Scientist: The target is an SRPBCC domain-containing protein from Mycolicibacterium: MYGLSPGQSTESQSIQIDSSAEVVWDLLTTIADIGGWYDDWDNVEHDESDQRCLGPGVGFRLVRDRRGRIETARCVVAVFDPPHRLGWIEDGPHGRTVSVDFHLEANPAGGTVLTLGKSF

The starting nanobody is: EVQLQASGGGFVQPGGSLRLSCAASGYTFSLYTMGWFRQAPGKEREFVSAIRALFGGTTYYADSVKGRFTISRDNSKNTVYLQMNSLRAEDTATYYCAPQRNLSTARNPDAVEYWGQGTQVTVSS

Computed backbone of the complex, before any changes:
């Protein structure tokens, strides 16, 4: 992950998707769909707003069941550059904060390379 | 529109194996969790297995099939598979595949928006 702060831990992975960056962006930013594709979490909850899509400063919550224990993370969008870059901050259980970053790059053969980065 | 076609069913003796396939079209397959469900005659549909898209490809199984069934996916073919080994009479059912929007409801058949025709698996001596 380029642009790292000293002492930060990161994880990164990429996937190729047979859809345009605009289509991928629409899926990534539709709040109700996040729980279906975002690993480590089971569901997403809205803040009772009419907000259907992510945007700058939009908040949402991630929810998971860990052997009967419900854990949540409060998330706020911090980077919003359609259709190229999306990022949010997760304030999770036990005070753990994770920076999550998505990059979308057009594939010359068509489609999109989606890169997910996490910084702890 | 979304099209989901399950195939690969058939007749097999107890202890045998089958591999089911589910091909998707009109759908951004690589972005969605895919699930397998089954329905035996006179019974409600039940969750069998699921596999996450994108990152990690985490798999989930109903307790009744864990250790015997293996779910996998091939994003280049928009296809999810269910390898069924050590089949039992109780596995006889029509098997269905479906995309999932979130995992907290993915195991509940009532949350599925639409069903295809499925594929019949019959395990009998």
């Amino acid at each position: 992950m380029y642009g790292l702060s000293p002492g930060q831990s990161t994880e990164s992975q990429s996937i190729q998707i047979d859809s345009s960056a605009e289509v991928v962006w629409d899926l990534l930013t539709t709040i109700a769909d996040i729980g279906g594709w975002y690993d480590d979490w089971d569901n997403v909850e809205h803040d009772e707003s009419d907000q259907r899509c992510l945007g700058p400063g939009v908040g949402f919550r991630l929810v998971r069941d860990r052997r009967g224990r419900i854990e949540t993370a409060r998330c706020v969008v911090a980077v919003f550059d359609p259709p190229h870059r999306l990022g949010w901050i997760e304030d999770g259980p036990h005070g753990r904060t994770v920076s999550v970053d998505f990059h979308l790059e057009a594939n010359p053969a068509g489609g999109t390379v989606l890169t997910l980065g996490k910084s702890f | 529109e979304v099209q989901l076609q399950a195939s690969g069913g058939g007749f097999v003796q107890p202890g045998g194996s089958l591999r089911l396939s589910c091909a998707a079209s009109g759908y951004t397959f690589s972005l969605y969790t895919m699930g397998w469900f089954r329905q035996a005659p006179g019974k409600e549909r039940e969750f069998v297995s699921a596999i996450r898209a994108l990152f990690g490809g985490t798999t989930y199984y109903a307790d009744s099939v864990k250790g015997r069934f293996t779910i996998s996916r091939d994003n280049s073919k928009n296809t999810v598979y269910l390898q069924m080994n050590s089949l039992r009479a109780e596995d006889t059912a029509t098997y269905y595949c479906a995309p999932q929007r979130n995992l907290s409801t993915a195991r509940n058949p009532d949350a599925v928006e639409y069903w295809g025709q499925g594929t019949q698996v019959t395990v009998s001596s």

Every structure and binding effect here is computed, and none is measured.

Numbering straight along each chain, binder L54 in CDR2 rests against target I15 and W37. What's the binding verdict on L54N?

Colleague: Unfavorable: weaker predicted binding. The mutant has no reliable docked position, so its contacts are unknown. A polar amide probably suits those greasy neighbors less well than leucine does.

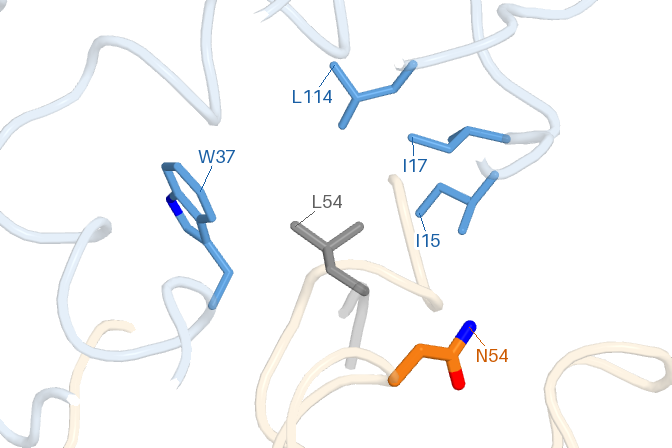
L54N near target I15, I17, W37 and L114, with the old side chain gray, the new one orange and target residues blue. Each close-up shows one of several predicted models, with close polar atoms joined by dashes; the description keeps to bonds found in a majority of the models.

Scientist: Binder G57 in CDR2 just grazes target D39. Does G57D strengthen the hold on the target?

Colleague: No, predicted binding gets weaker, and the complex is too uncertain to interpret. A new negative charge near the acidic D39 loop may be repelled.

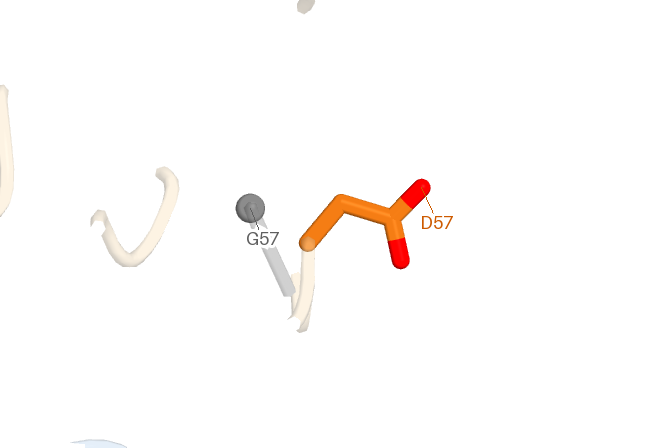
G57D, with no target residue close enough to be drawn.

Scientist: Binder F55 in CDR2 lies against target Q13 and L116. True or false: F55Y strengthens binding.

Colleague: False; it is expected to weaken. No dependable arrangement emerges. Tyrosine adds only a hydroxyl, which may be costly to bury near L116 without a hydrogen-bond partner.

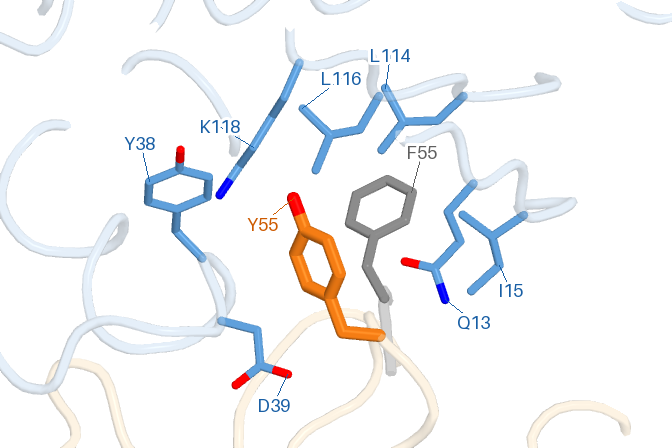
F55Y with target residues including Q13, I15, L114 and L116.

Scientist: Binder Y32 in CDR1 leans on target L27. Would Y32D be a step backward?

Colleague: Yes, modelled binding worsens, and the binder's placement becomes uncertain. Aspartate plausibly brings an unwelcome charge toward hydrophobic L27 and acidic target D33.

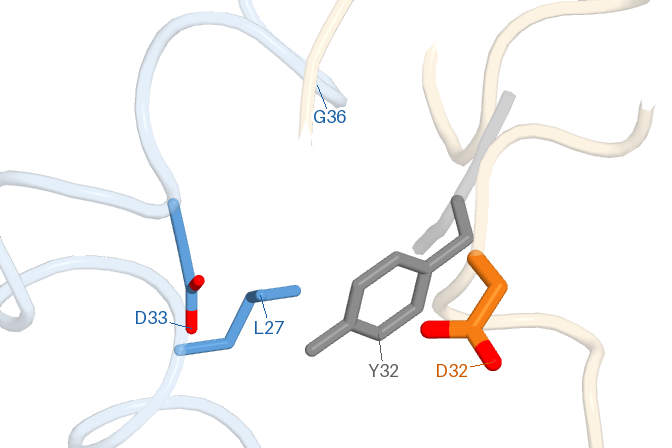
Y32D with target L27, D33 and G36.

Scientist: Binder S104 in CDR3 hydrogen-bonds backbone to backbone with target D42 and touches target N43. Is S104Y affinity-enhancing, affinity-reducing or neutral?

Colleague: Affinity-reducing, by prediction, with no trustworthy complex to inspect. A large ring may not fit where the backbones run so close.

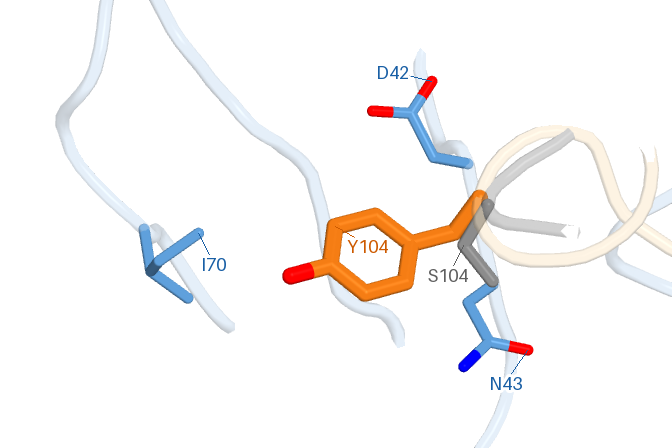
S104Y with target D42, N43 and I70.

Scientist: In CDR1, T28 hydrogen-bonds to target S19, and Y32 still rests on target L27. What's the verdict on T28N with Y32Q?

Colleague: Indifferent: no real predicted change. N28 keeps the S19 bond, while Q32 has no consistent partner. Binder Y27 now meets target L27, and binder F55 and S104 add contact with target S14 and D42, perhaps compensating. The ring at 32 seems dispensable in this pairing, which suggests aspartate's trouble is its charge. The starting design remains the incumbent.

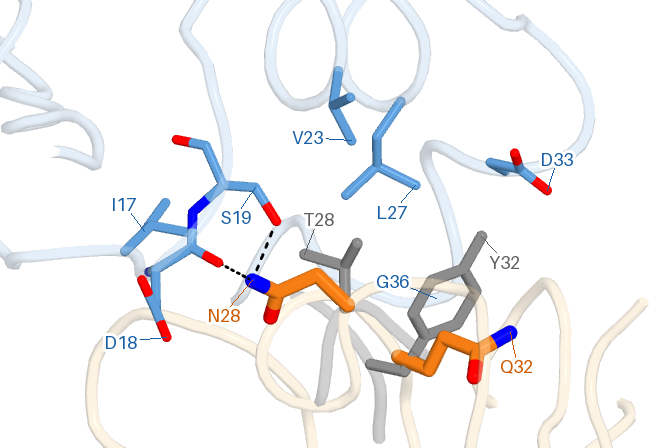
T28N and Y32Q with target residues including D18, S19, L27 and D33.

Scientist: Binder T33 in CDR1 hydrogen-bonds to the backbone of target G36 through both its backbone and its side chain. Does T33Q strengthen the hold?

Colleague: Yes, predicted binding is far stronger, and this becomes the incumbent. Q33 only brushes G36, and the binder shifts. Its T28 gains contact and a backbone bond at target D18, and its R52 bonds to the backbone of target G35. Lost are the Y32 contact with target L27, the R52 salt bridge to target D39 and the R101 backbone bond to G36. Glutamine's own contacts don't explain the gain; giving up threonine may allow a better overall fit.

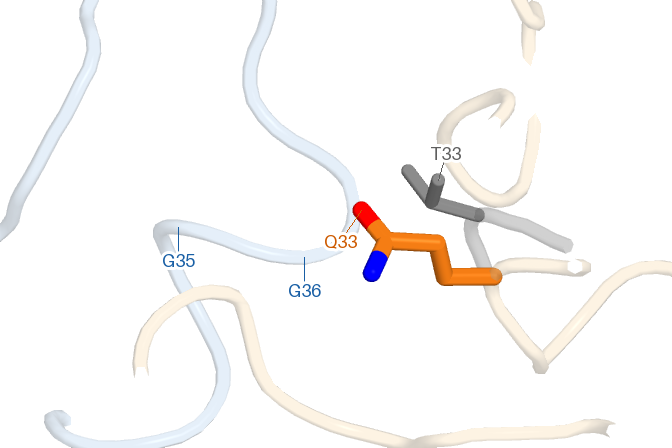
T33Q with target G35 and G36.

Scientist: Binder G56 in CDR2 skims target D39, and L103 in CDR3 sits against target G35. True or false: G56S with L103R strengthens binding.

Colleague: False; computed binding is far weaker. S56 does touch and hydrogen-bond to D39, and both R103 and binder R52 form salt bridges with target D42. But R52 loses its G35 backbone bond and its contact with target Y38, and binder G57 loses its backbone bond to D39. The new polar pairings may come at the expense of a snug fit, though neither replacement can be blamed alone.

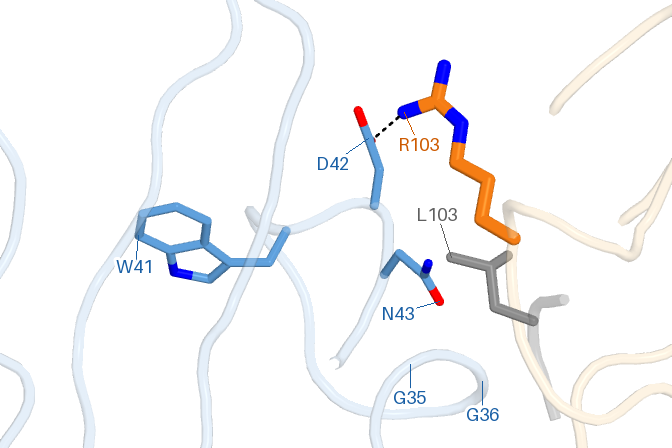
L103R with target G35, G36, W41, D42 and N43.

Scientist: Binder R52 in CDR2 hydrogen-bonds to the backbones of target G35, Y38 and W41, and lies along G36, W37 and Y38. Would R52K be a step backward?

Colleague: No, a predicted step forward, and the new incumbent. Lysine keeps all those contacts, and binder framework residue Y60 now touches and hydrogen-bonds to target D42. The compact ammonium tip probably fits among the backbone carbonyls more easily than arginine's broad one.

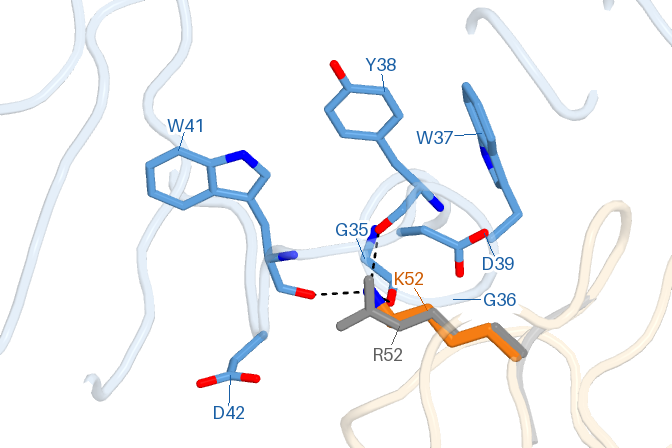
R52K with the target stretch from G35 to D39, plus W41 and D42.

Scientist: Binder L31 in CDR1 nestles against target I17 and L27. How would you classify L31G?

Colleague: As affinity-reducing in the model. Glycine hardly reaches L27. Binder Y32 and L54 pick up target L27 and I15, but binder T28, T58 and Y60 lose packing against target D18, D39 and D42. Leucine likely fills a hydrophobic space that helps seat the whole binder.

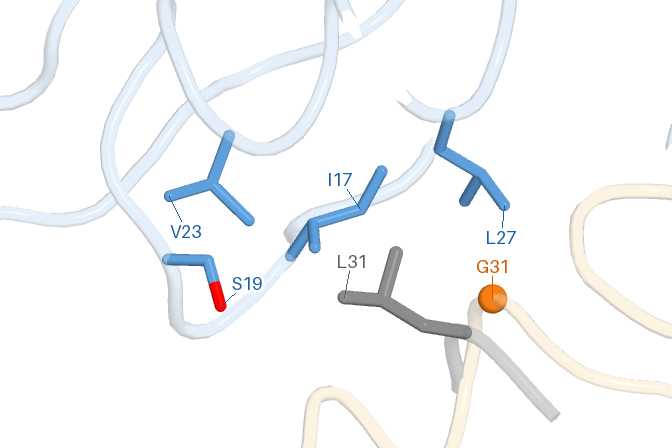
L31G with target I17, S19, V23 and L27.

Scientist: Binder T58 in CDR2 presses against target D39, hydrogen-bonds to it through backbone and side chain, and bonds to the backbone of target D40. What's the verdict on T58S?

Colleague: Indifferent: expected binding hardly moves, so the incumbent stays. Serine keeps the D39 hydrogen bonds but loses the packing and the D40 bond, and binder Y60 no longer packs against target D42. The retained bonds may be what matters most here.

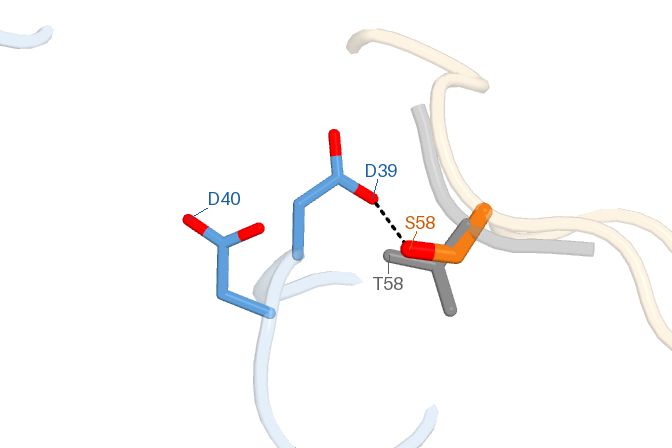
T58S with target D39 and D40.

Scientist: Binder Q33 now rests against target G36, and G57 makes a backbone hydrogen bond to target D39. Does Q33I with G57L strengthen the hold?

Colleague: Yes, it strengthens predicted binding, and both replacements enter the incumbent. I33 keeps the G36 contact, while L57 keeps the backbone bond and also lies against D39. That added surface may help, without the charge aspartate brings at 57, but the credit can't be divided between the two.

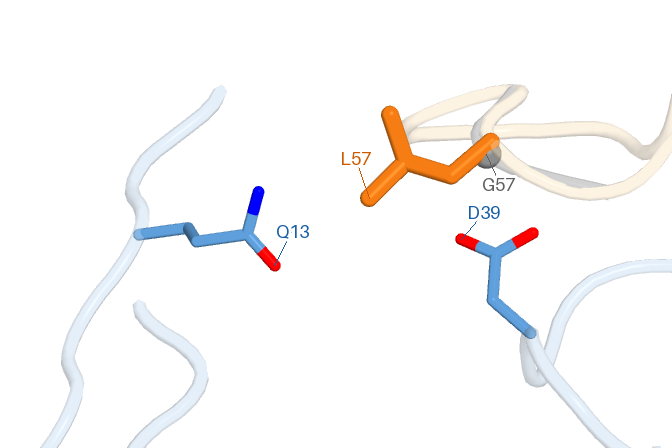
G57L with target Q13 and D39.

Scientist: Binder A53 in CDR2 shares a backbone hydrogen bond with target G36 and touches target W37. True or false: A53L strengthens binding.

Colleague: False; modelled binding gets much weaker. L53 holds no lasting contact. Binder L54 trades target L27 for L114, and binder R101 and L103 lose packing against target D33 and G35. Leucine is probably too large and pushes the backbones apart.

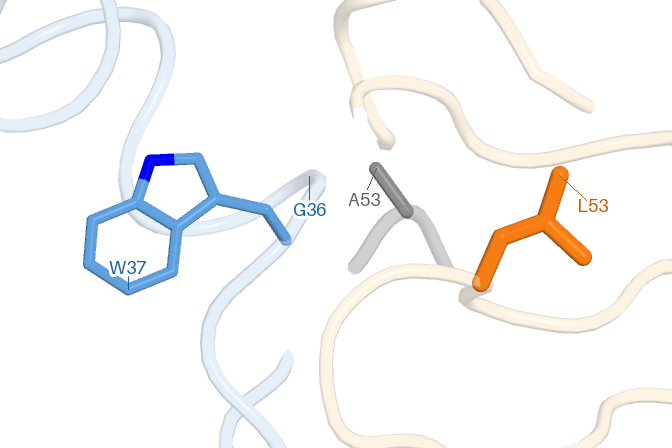
A53L with target G36 and W37.

Scientist: Binder K52 bonds to the backbones of target G35, Y38 and W41, running alongside G36, W37 and Y38. Would K52G be a step backward?

Colleague: Yes, predicted binding worsens. Glycine keeps only a faint touch on G36, and binder Y60 loses its hydrogen bond to target D42. A new salt bridge from binder R101 to target D26 doesn't make up for it. The site seems to need a long, positively charged side chain to reach those carbonyls.

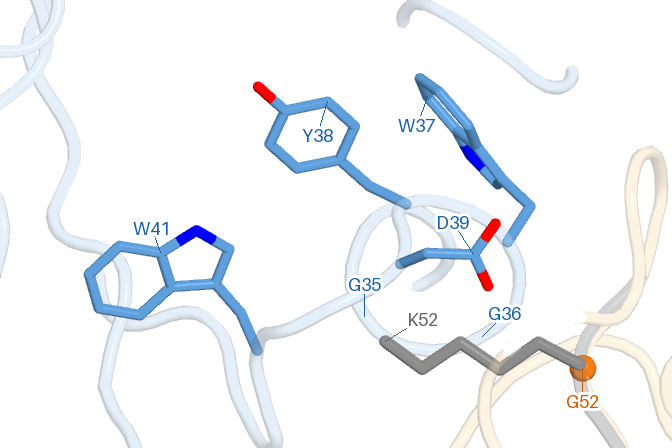
K52G with the target stretch from G35 to D39, plus W41.

Scientist: Binder S30 in CDR1 lightly contacts target I15 and I17. Is S30F affinity-enhancing, affinity-reducing or neutral?

Colleague: Strongly affinity-reducing, by prediction. The ring reaches target I17, S19, V24 and L27, and binder L54 and F55 both gain target L114, with L54 also meeting I15. Yet binder T28 loses its bonds to target D18 and S19 and its packing against D18. The ring may wedge CDR1 away from that loop, costing more than the extra hydrophobic contact returns.

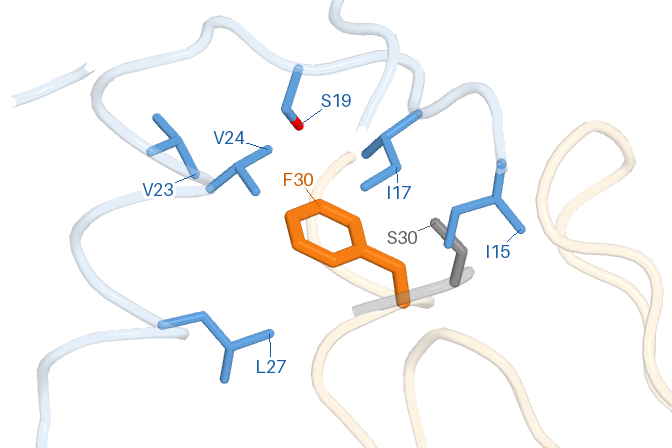
S30F with target I15, I17, S19, V23, V24 and L27.

Scientist: Which design is best overall?

Colleague: The incumbent carrying T33I, R52K and G57L. It has a confidently modelled interface and is predicted to bind far better than the start. Its sequence is: EVQLQASGGGFVQPGGSLRLSCAASGYTFSLYIMGWFRQAPGKEREFVSAIKALFGLTTYYADSVKGRFTISRDNSKNTVYLQMNSLRAEDTATYYCAPQRNLSTARNPDAVEYWGQGTQVTVSS

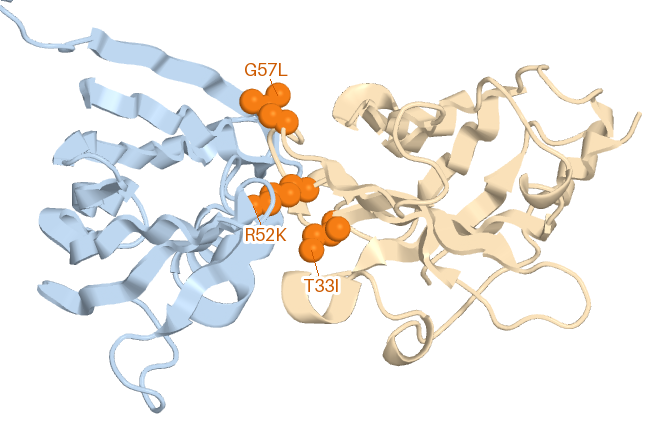
The final complex, with the target pale blue, the binder pale orange and side chains that differ from the start as orange spheres.

Scientist: What does this target want from a binder?

Colleague: The predictions favor a positive side chain at binder 52, lysine over arginine, reaching the backbone of target G35, Y38 and W41. Beside it, a small alanine at 53 lets the backbone pair with target G36. They also favor hydrophobic L31, L54 and F55 on the binder, covering target I15, I17, L27, W37 and L116.

Around that core, the favored design has a hydrogen-bonding side chain at binder 28 for target S19, threonine or serine at 58 for target D39, and Y60 against target D42. In CDR3, R101 pairs with target D33, and L103 lies against target G35 and D42. Glutamine is preferred to threonine at 33, and isoleucine there with leucine at 57 does better still.

The predictions argue against aspartate at 32 or 57, added polarity at 54 or 55, glycine at 31 or 52, and bulk at 30, 53 or 104. They also disfavor S56 with R103: new salt bridges, like extra packing, seem a poor trade when they displace existing backbone hydrogen bonds.